# Designing a minibinder for a clostridial DUF4242 protein

An exposed strand poses a double chemical problem. Its backbone needs hydrogen-bond partners at the right spacing, while the side chains around it need neighbours of suitable shape and charge. This site, on a DUF4242 domain-containing protein from Clostridia, sets such a strand among aromatic, aliphatic and charged residues.

Every structure and binding change here is a model's prediction, not a measurement.

Target: MKVVIQFCIDADIIDCPEHVIDRLTYYQNEFIDWLFDKKNDHPYWVIENGKKILCCYRSEAFVEWLNRFVLKDSPQKAAVVEKEITTWDENLPLIFF

Starting 63-residue minibinder: MRYEIIMRDVSEEAIELIRKKLPLLLALLGDSGILPIAGAIIDEDTDEAYRVNLVIRKIEEQQ

Structure prediction before any mutation:
């Protein structure tokens, strides 16, 4: 199923299993906790003088996290299907990131 | 050349950290016309992360 991931001035669309969409806010919070935890090494850190000072992400980070931690044993995976759009089907589920 | 900074739902702590790190953010923008940031900014003194949602955009001035 498709869901709109809205950012500051634009959005992405991801495809993911329905049971992810049913608990989307829960998974968003778990993802953010993982993403901002400095013990976790991922490509979304900006490093200055050997220190993690800024974290920047888009929907690819959330999709990767879903596939790695939530959908690990699932035959169905999540994917980004549209990027940096400003208009979309208003009937789609939407979440602000 | 003018710049537009758009912020959404940022805390007072995050605003102060953005102010302090503006030179870094401008360096990340570089020659690009736009720098979108969804993520976190780290307070180096406390090691705490603060959520940020911002865009820095260059706007050409026309007469």
């Amino acid at each position: 199923m498709k869901v709109v991931i809205q950012f500051c001035i634009d959005a992405d669309i991801i495809d993911c299993p329905e049971h992810v969409i049913d608990r989307l806010t829960y998974y968003q919070n778990e993802f953010i906790d993982w993403l901002f935890d400095k013990k976790n090494d991922h490509p979304y850190w900006v490093i200055e003088n050997g220190k993690k000072i800024l974290c920047c992400y888009r929907s690819e980070a959330f999709v990767e996290w879903l596939n790695r931690f939530v959908l690990k044993d699932s035959p169905q995976k999540a994917a980004v299907v549209e990027k940096e759009i400003t208009t979309w089907d208003e009937n789609l589920p939407l979440i602000f990131f | 050349m003018r710049y537009e900074i758009i912020m959404r739902d940022v805390s007072e702590e995050a605003i102060e950290l953005i102010r302090k790190k503006l030179p870094l953010l401008l360096a990340l923008l570089g020659d690009s016309g736009i720098l979108p940031i969804a993520g976190a900014i780290i307070d180096e003194d406390t090691d705490e992360a603060y959520r940020v949602n911002l865009v820095i955009r260059k706007i050409e001035e026309q007469q």

In the starting model, the backbones of binder Ala38, Ala40 and Ile42 hydrogen-bond to target Tyr57, Cys55 and Ile53, respectively. Each variant is made from the running best and compared with it.

## A40H and E44L

Binder Ala40 bonds to target Cys55 and rests against Phe36. Binder Glu44, in a loop, touches target Ile53 and sits near the like-charged Glu48. Which way do A40H and E44L move binding?

Prediction: Downward, and both swaps are dropped.

The model cannot place this variant reliably. Histidine may crowd the paired strands, but either swap could be responsible.

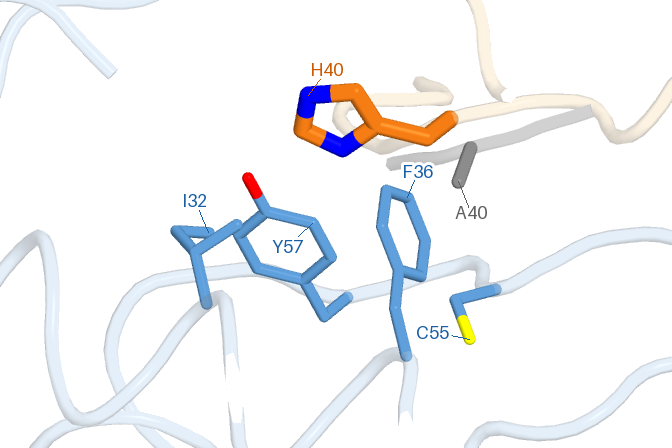
A40H with target Ile32, Phe36, Cys55 and Tyr57, showing the old side chain in gray, the new one in orange and target residues in blue. Only one of the repeated predictions is pictured each time, with dashes for its possible hydrogen bonds; some don't hold up in repeat predictions, and the text doesn't count them.

## I41M

Binder Ile41, in the third strand, lies against target Leu54. Does I41M compromise binding?

Prediction: No, it roughly matches the running best, which stays.

Met41 only grazes target Ile53 and Leu54. Elsewhere, binder Lys21 gains a salt bridge to target Glu48 and binder Ile37 reaches Leu54, while binder Arg51 leaves Phe36. These shifts may cancel out.

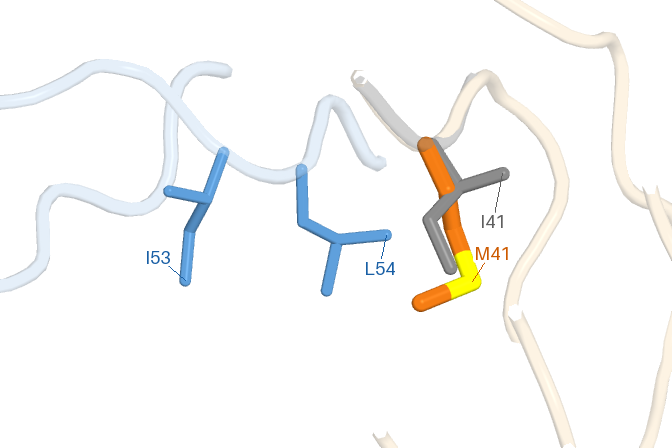
I41M with target Ile53 and Leu54.

## I42V

Binder Ile42 touches target Lys38, Trp45 and Ile53. Should we worry about trimming it with I42V?

Prediction: No, binding seems about the same, and the swap is not kept.

Valine loses Trp45 but retains the other contacts, including the backbone bond. Its similar branched shape probably does most of isoleucine's job.

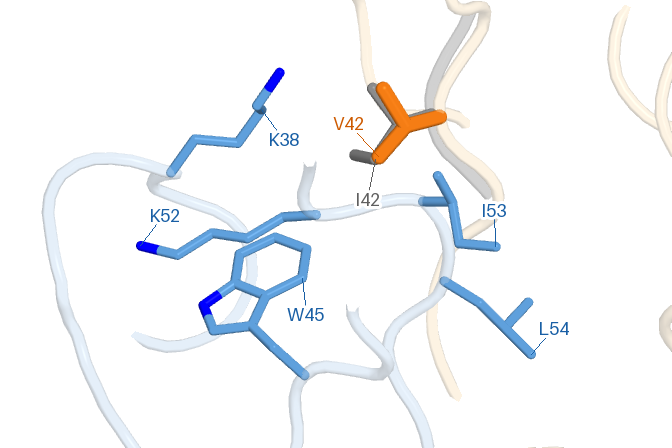
I42V with target Lys38, Trp45, Lys52, Ile53 and Leu54.

## A38N and A40Y

Binder Ala38 nestles against target Phe7 and Tyr57, and binder Ala40 against Phe36. Are A38N and A40Y favourable?

Prediction: No, they are unfavourable, so the alanines stay.

The backbone bonds survive and Tyr40 reaches target Ile32, but Asn38 no longer packs against Tyr57. Despite some gains elsewhere, binder Ile6, Arg8 and Arg51 lose contacts with target Cys8, Phe97 and Phe36, respectively. The added bulk may shift how the binder sits.

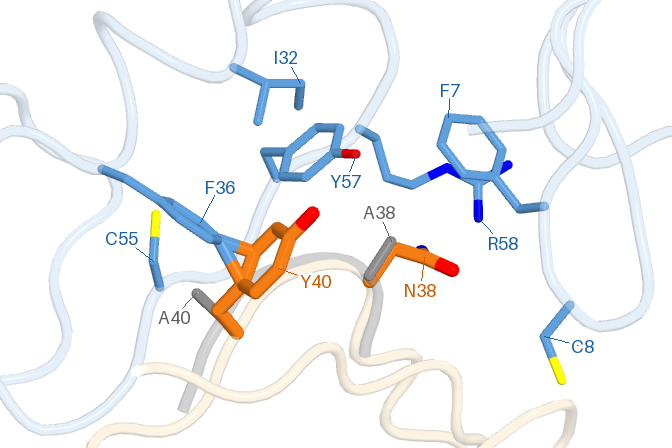
A38N and A40Y with target Phe7, Cys8, Ile32, Phe36, Cys55, Tyr57 and Arg58.

## I41L and A49L

Binder Ile41 meets target Leu54, while Ala49, in the fourth strand, scarcely reaches target Phe36. In which direction do I41L and A49L take binding?

Prediction: Upward, making this the running best.

Leu41 keeps its partner, and Leu49 now presses against Phe36. Binder Ile42 adds target Lys52, and binder Asp47 trades packing against Lys38 for a hydrogen bond involving backbone. Covering the aromatic ring is a plausible benefit, though neither swap is tested alone.

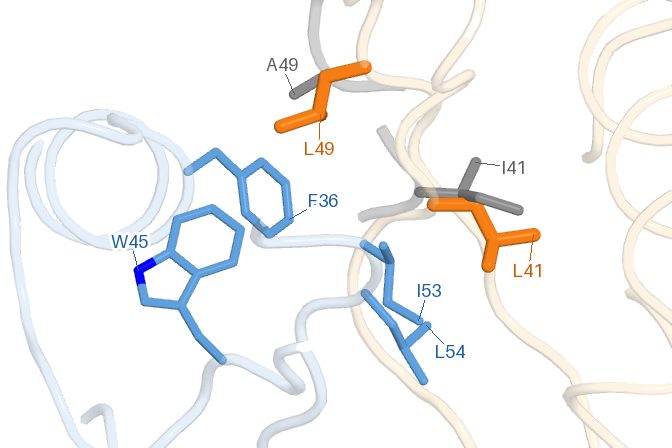
I41L and A49L with target Phe36, Trp45, Ile53 and Leu54.

## D47K and N53H

Binder Asp47 forms a salt bridge with target Lys38. Binder Asn53 touches target Cys8 and bonds to the backbone of Phe97. Do D47K and N53H weaken binding?

Prediction: Yes, and both are discarded.

The hydrogen bonds persist, but Lys47 gives up the salt bridge and brings positive charge near target Lys51, while His53 loses Cys8. Either change could be costly.

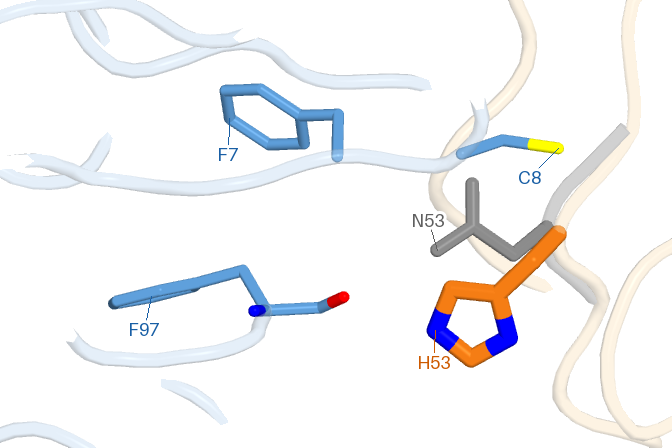
N53H with target Phe7, Cys8 and Phe97.

## I6W and A38P

Binder Ile6, in the first strand, covers target Cys8 and Ile9. Binder Ala38 sits against target Phe7 and Tyr57. Are I6W and A38P cause for concern?

Prediction: Yes, binding is expected to worsen, and the running best stands.

Pro38 keeps alanine's contacts, even the backbone bond. Trp6 holds only Ile9, and binder Arg8 also loses Cys8. The large indole may fit poorly, or proline may strain the strand.

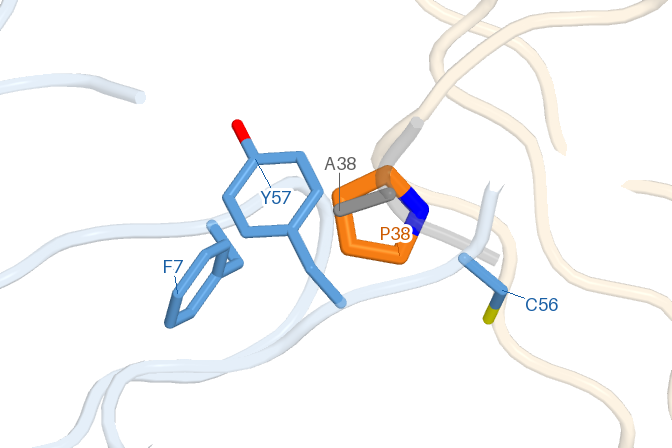
A38P with target Phe7, Cys56 and Tyr57.

## R51P

Binder Arg51, in the fourth strand, leans on target Phe36. Is R51P a favourable swap?

Prediction: Yes, and it becomes the running best.

Proline keeps the Phe36 contact, and binder Leu49 now reaches target Trp45 too. Although proline often disrupts strands, its compact ring may help seat the neighbouring leucine in this setting.

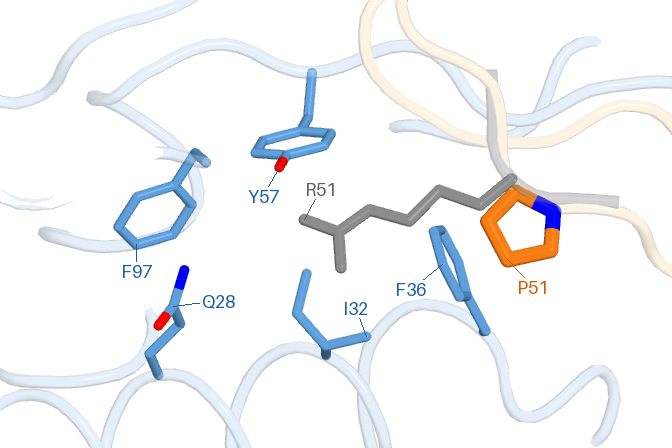
R51P with target Gln28, Ile32, Phe36, Tyr57 and Phe97.

## L49M

Binder Leu49 now spans target Phe36 and Trp45. Which way does L49M shift binding?

Prediction: Downward, so leucine stays.

Methionine touches the same rings, and binder Ile37 gains target Leu54, so the contacts do not explain the drop. A more flexible chain may simply cost more to hold still.

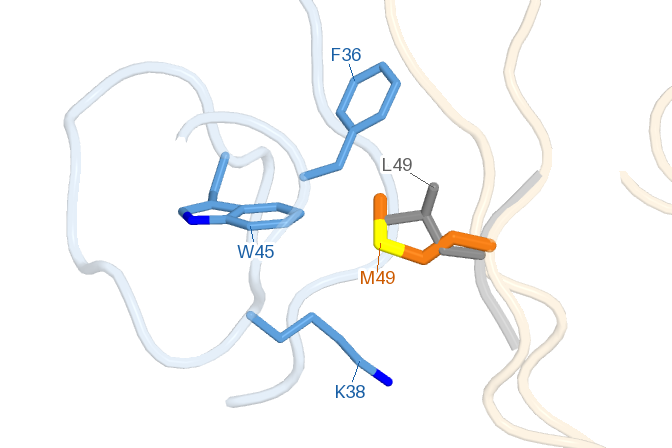
L49M with target Phe36, Lys38 and Trp45.

## P36L and L41A

Binder Pro36, in the second strand, brushes target Cys56, and binder Leu41 rests on target Leu54. Do P36L and L41A compromise binding?

Prediction: Yes, severely, and neither is kept.

Leu36 finds no lasting partner, and Ala41 only skims target Ile53 and Leu54. Binder Ala38 loses its backbone bond to Tyr57, while binder Ile6 and Leu24 slip off Cys8 and Ile53. New contacts from binder Lys21 and Leu28 suggest a shifted pose, perhaps because alanine is too small a support.

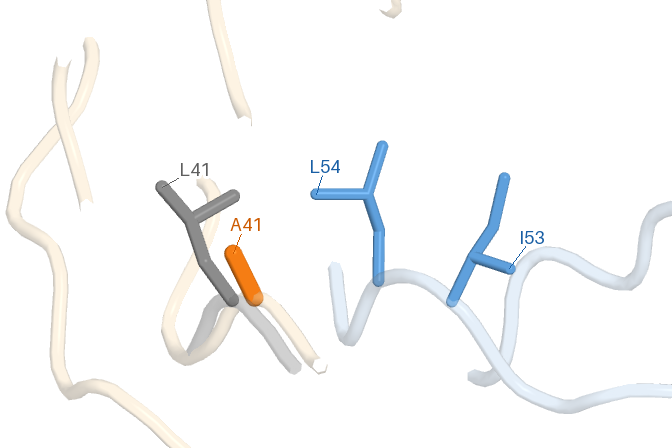
L41A with target Ile53 and Leu54.

## I42Y and P51L

Binder Ile42 sits among target Lys38, Trp45, Lys52 and Ile53, and binder Pro51 touches Phe36. Should I42Y and P51L worry us?

Prediction: Yes, modelled binding is far worse, and both are rejected.

No trustworthy bound arrangement emerges. Tyrosine may overfill a space that accepts isoleucine or valine, though Leu51 could contribute.

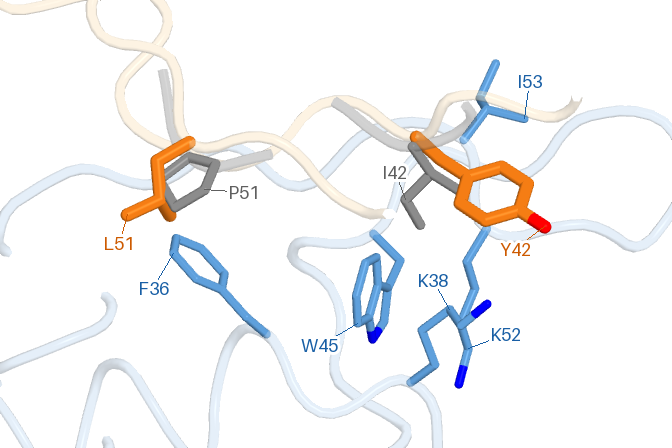
I42Y and P51L with target Phe36, Lys38, Trp45, Lys52 and Ile53.

## A27R and P36K

Binder Ala27, in the helix, has no lasting target contact, and binder Pro36 hardly meets target Cys56. Do A27R and P36K favour binding?

Prediction: Yes, and both enter the running best.

Arg27 forms a salt bridge with target Glu48, and Lys36 pairs with target Asp10 and Glu84. Long, positive side chains seem to put these nearly idle positions to work, though their separate shares are unknown.

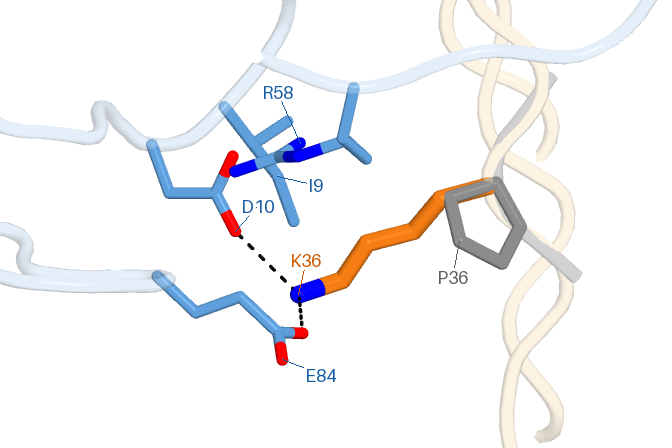
P36K with target Ile9, Asp10, Arg58 and Glu84.

## I6T and L54F

Binder Ile6 contacts target Cys8 and Ile9, while binder Leu54, in the fourth strand, grazes Cys8. Where do I6T and L54F send binding?

Prediction: In neither direction, leaving the running best in place.

Threonine, branched like isoleucine, keeps the same partners. Phe54 remains marginal, so its ring apparently adds little.

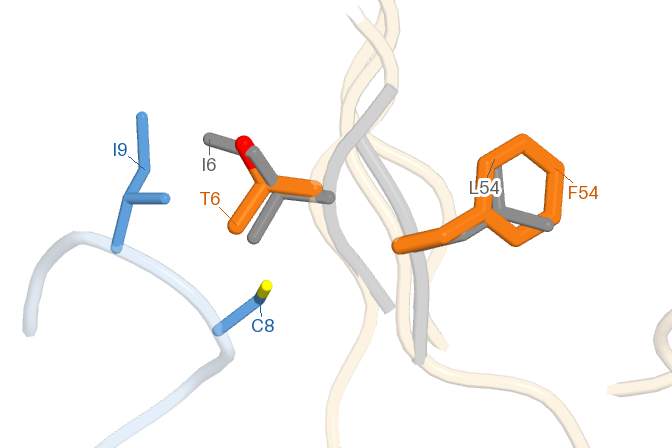
I6T and L54F with target Cys8 and Ile9.

## K21L and R27D

On the binder's helix, Lys21 lightly touches target Ile53, and Arg27 pairs with target Glu48. Do K21L and R27D hurt binding?

Prediction: Yes, so neither is carried forward.

Neither new residue holds a target contact. Aspartate cannot replace arginine as a partner for glutamate, making the lost salt bridge a likely cause, although Leu21 may also matter.

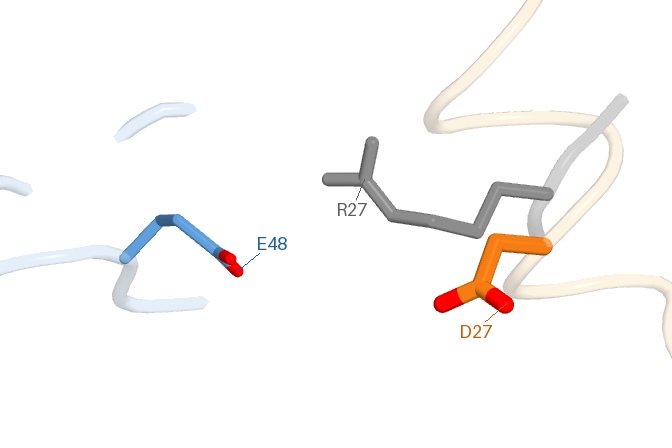
R27D with target Glu48.

## P51K and L54G

Binder Pro51 rests on target Phe36, and binder Leu54 brushes target Cys8. Is there reason to fear P51K and L54G?

Prediction: Yes, binding should decline, and the swaps are set aside.

Lys51 hardly touches Phe36, and Gly54 stays marginal. Binder Ile6, Arg8 and Leu49 lose target Ile9, Phe96 and Trp45, respectively. Glycine may loosen the binder's sheet, while lysine may cover the aromatic patch less well.

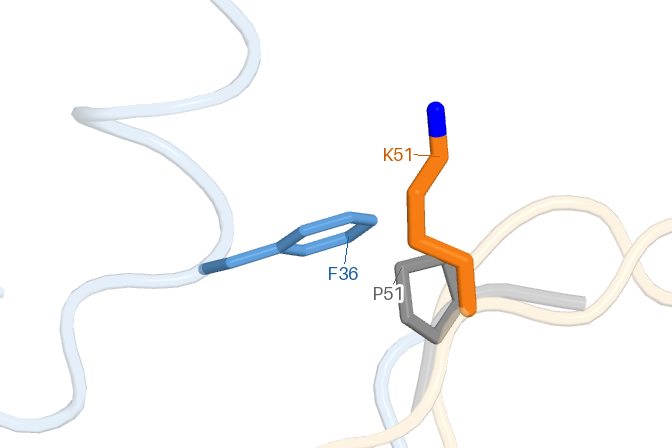
P51K with target Phe36.

## E44D and P51R

Binder Glu44 touches target Ile53 near Glu48, and binder Pro51 meets Phe36. Are E44D and P51R favourable?

Prediction: They are about neutral, so the running best is unchanged.

Asp44 leaves both Ile53 and the like-charged Glu48, just grazing target Lys51. Arg51 packs against target Ile32 and Phe36. Relieved repulsion might offset losing proline, or proline's earlier advantage may depend on its surroundings.

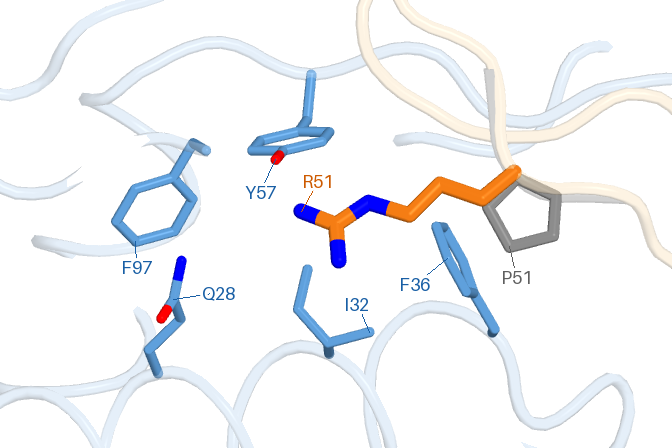
P51R with target Gln28, Ile32, Phe36, Tyr57 and Phe97.

## The overall best

The best design carries A27R, P36K, I41L, A49L and R51P. It is predicted to bind far better than the start, with a confidently modelled interface.

Its sequence: MRYEIIMRDVSEEAIELIRKKLPLLLRLLGDSGILKIAGALIDEDTDELYPVNLVIRKIEEQQ

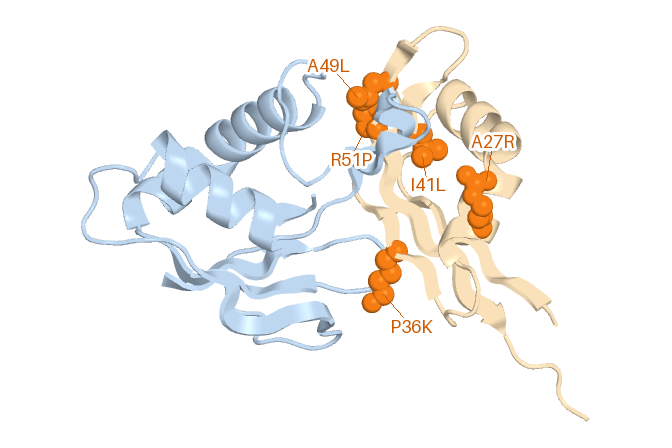
The whole final complex, with the target pale blue, the binder pale orange and side chains that differ from the start as orange spheres.

## What this target wants

The predictions favour strand pairing through binder positions 38, 40 and 42, with alanine at the first two and isoleucine or valine at the third. Position 41 suits a sizeable aliphatic residue against target Leu54.

Around that core, they favour binder Leu49 across target Phe36 and Trp45, with proline at 51, although arginine is comparable alongside Asp44. Binder Ile6, Arg8, Asn53 and Val55 cover the region around target Cys8, and threonine appears tolerable at 6. Charges should complement the target: binder Arg27 faces Glu48, Lys36 faces Asp10 and Glu84, and Asp47 faces Lys38.

The predictions disfavour methionine at binder position 49. They also caution against larger residues at 6, 38, 40 and 42, alanine at 41, glycine at 54 and charge reversals at 27 or 47, though each of those warnings comes from paired swaps.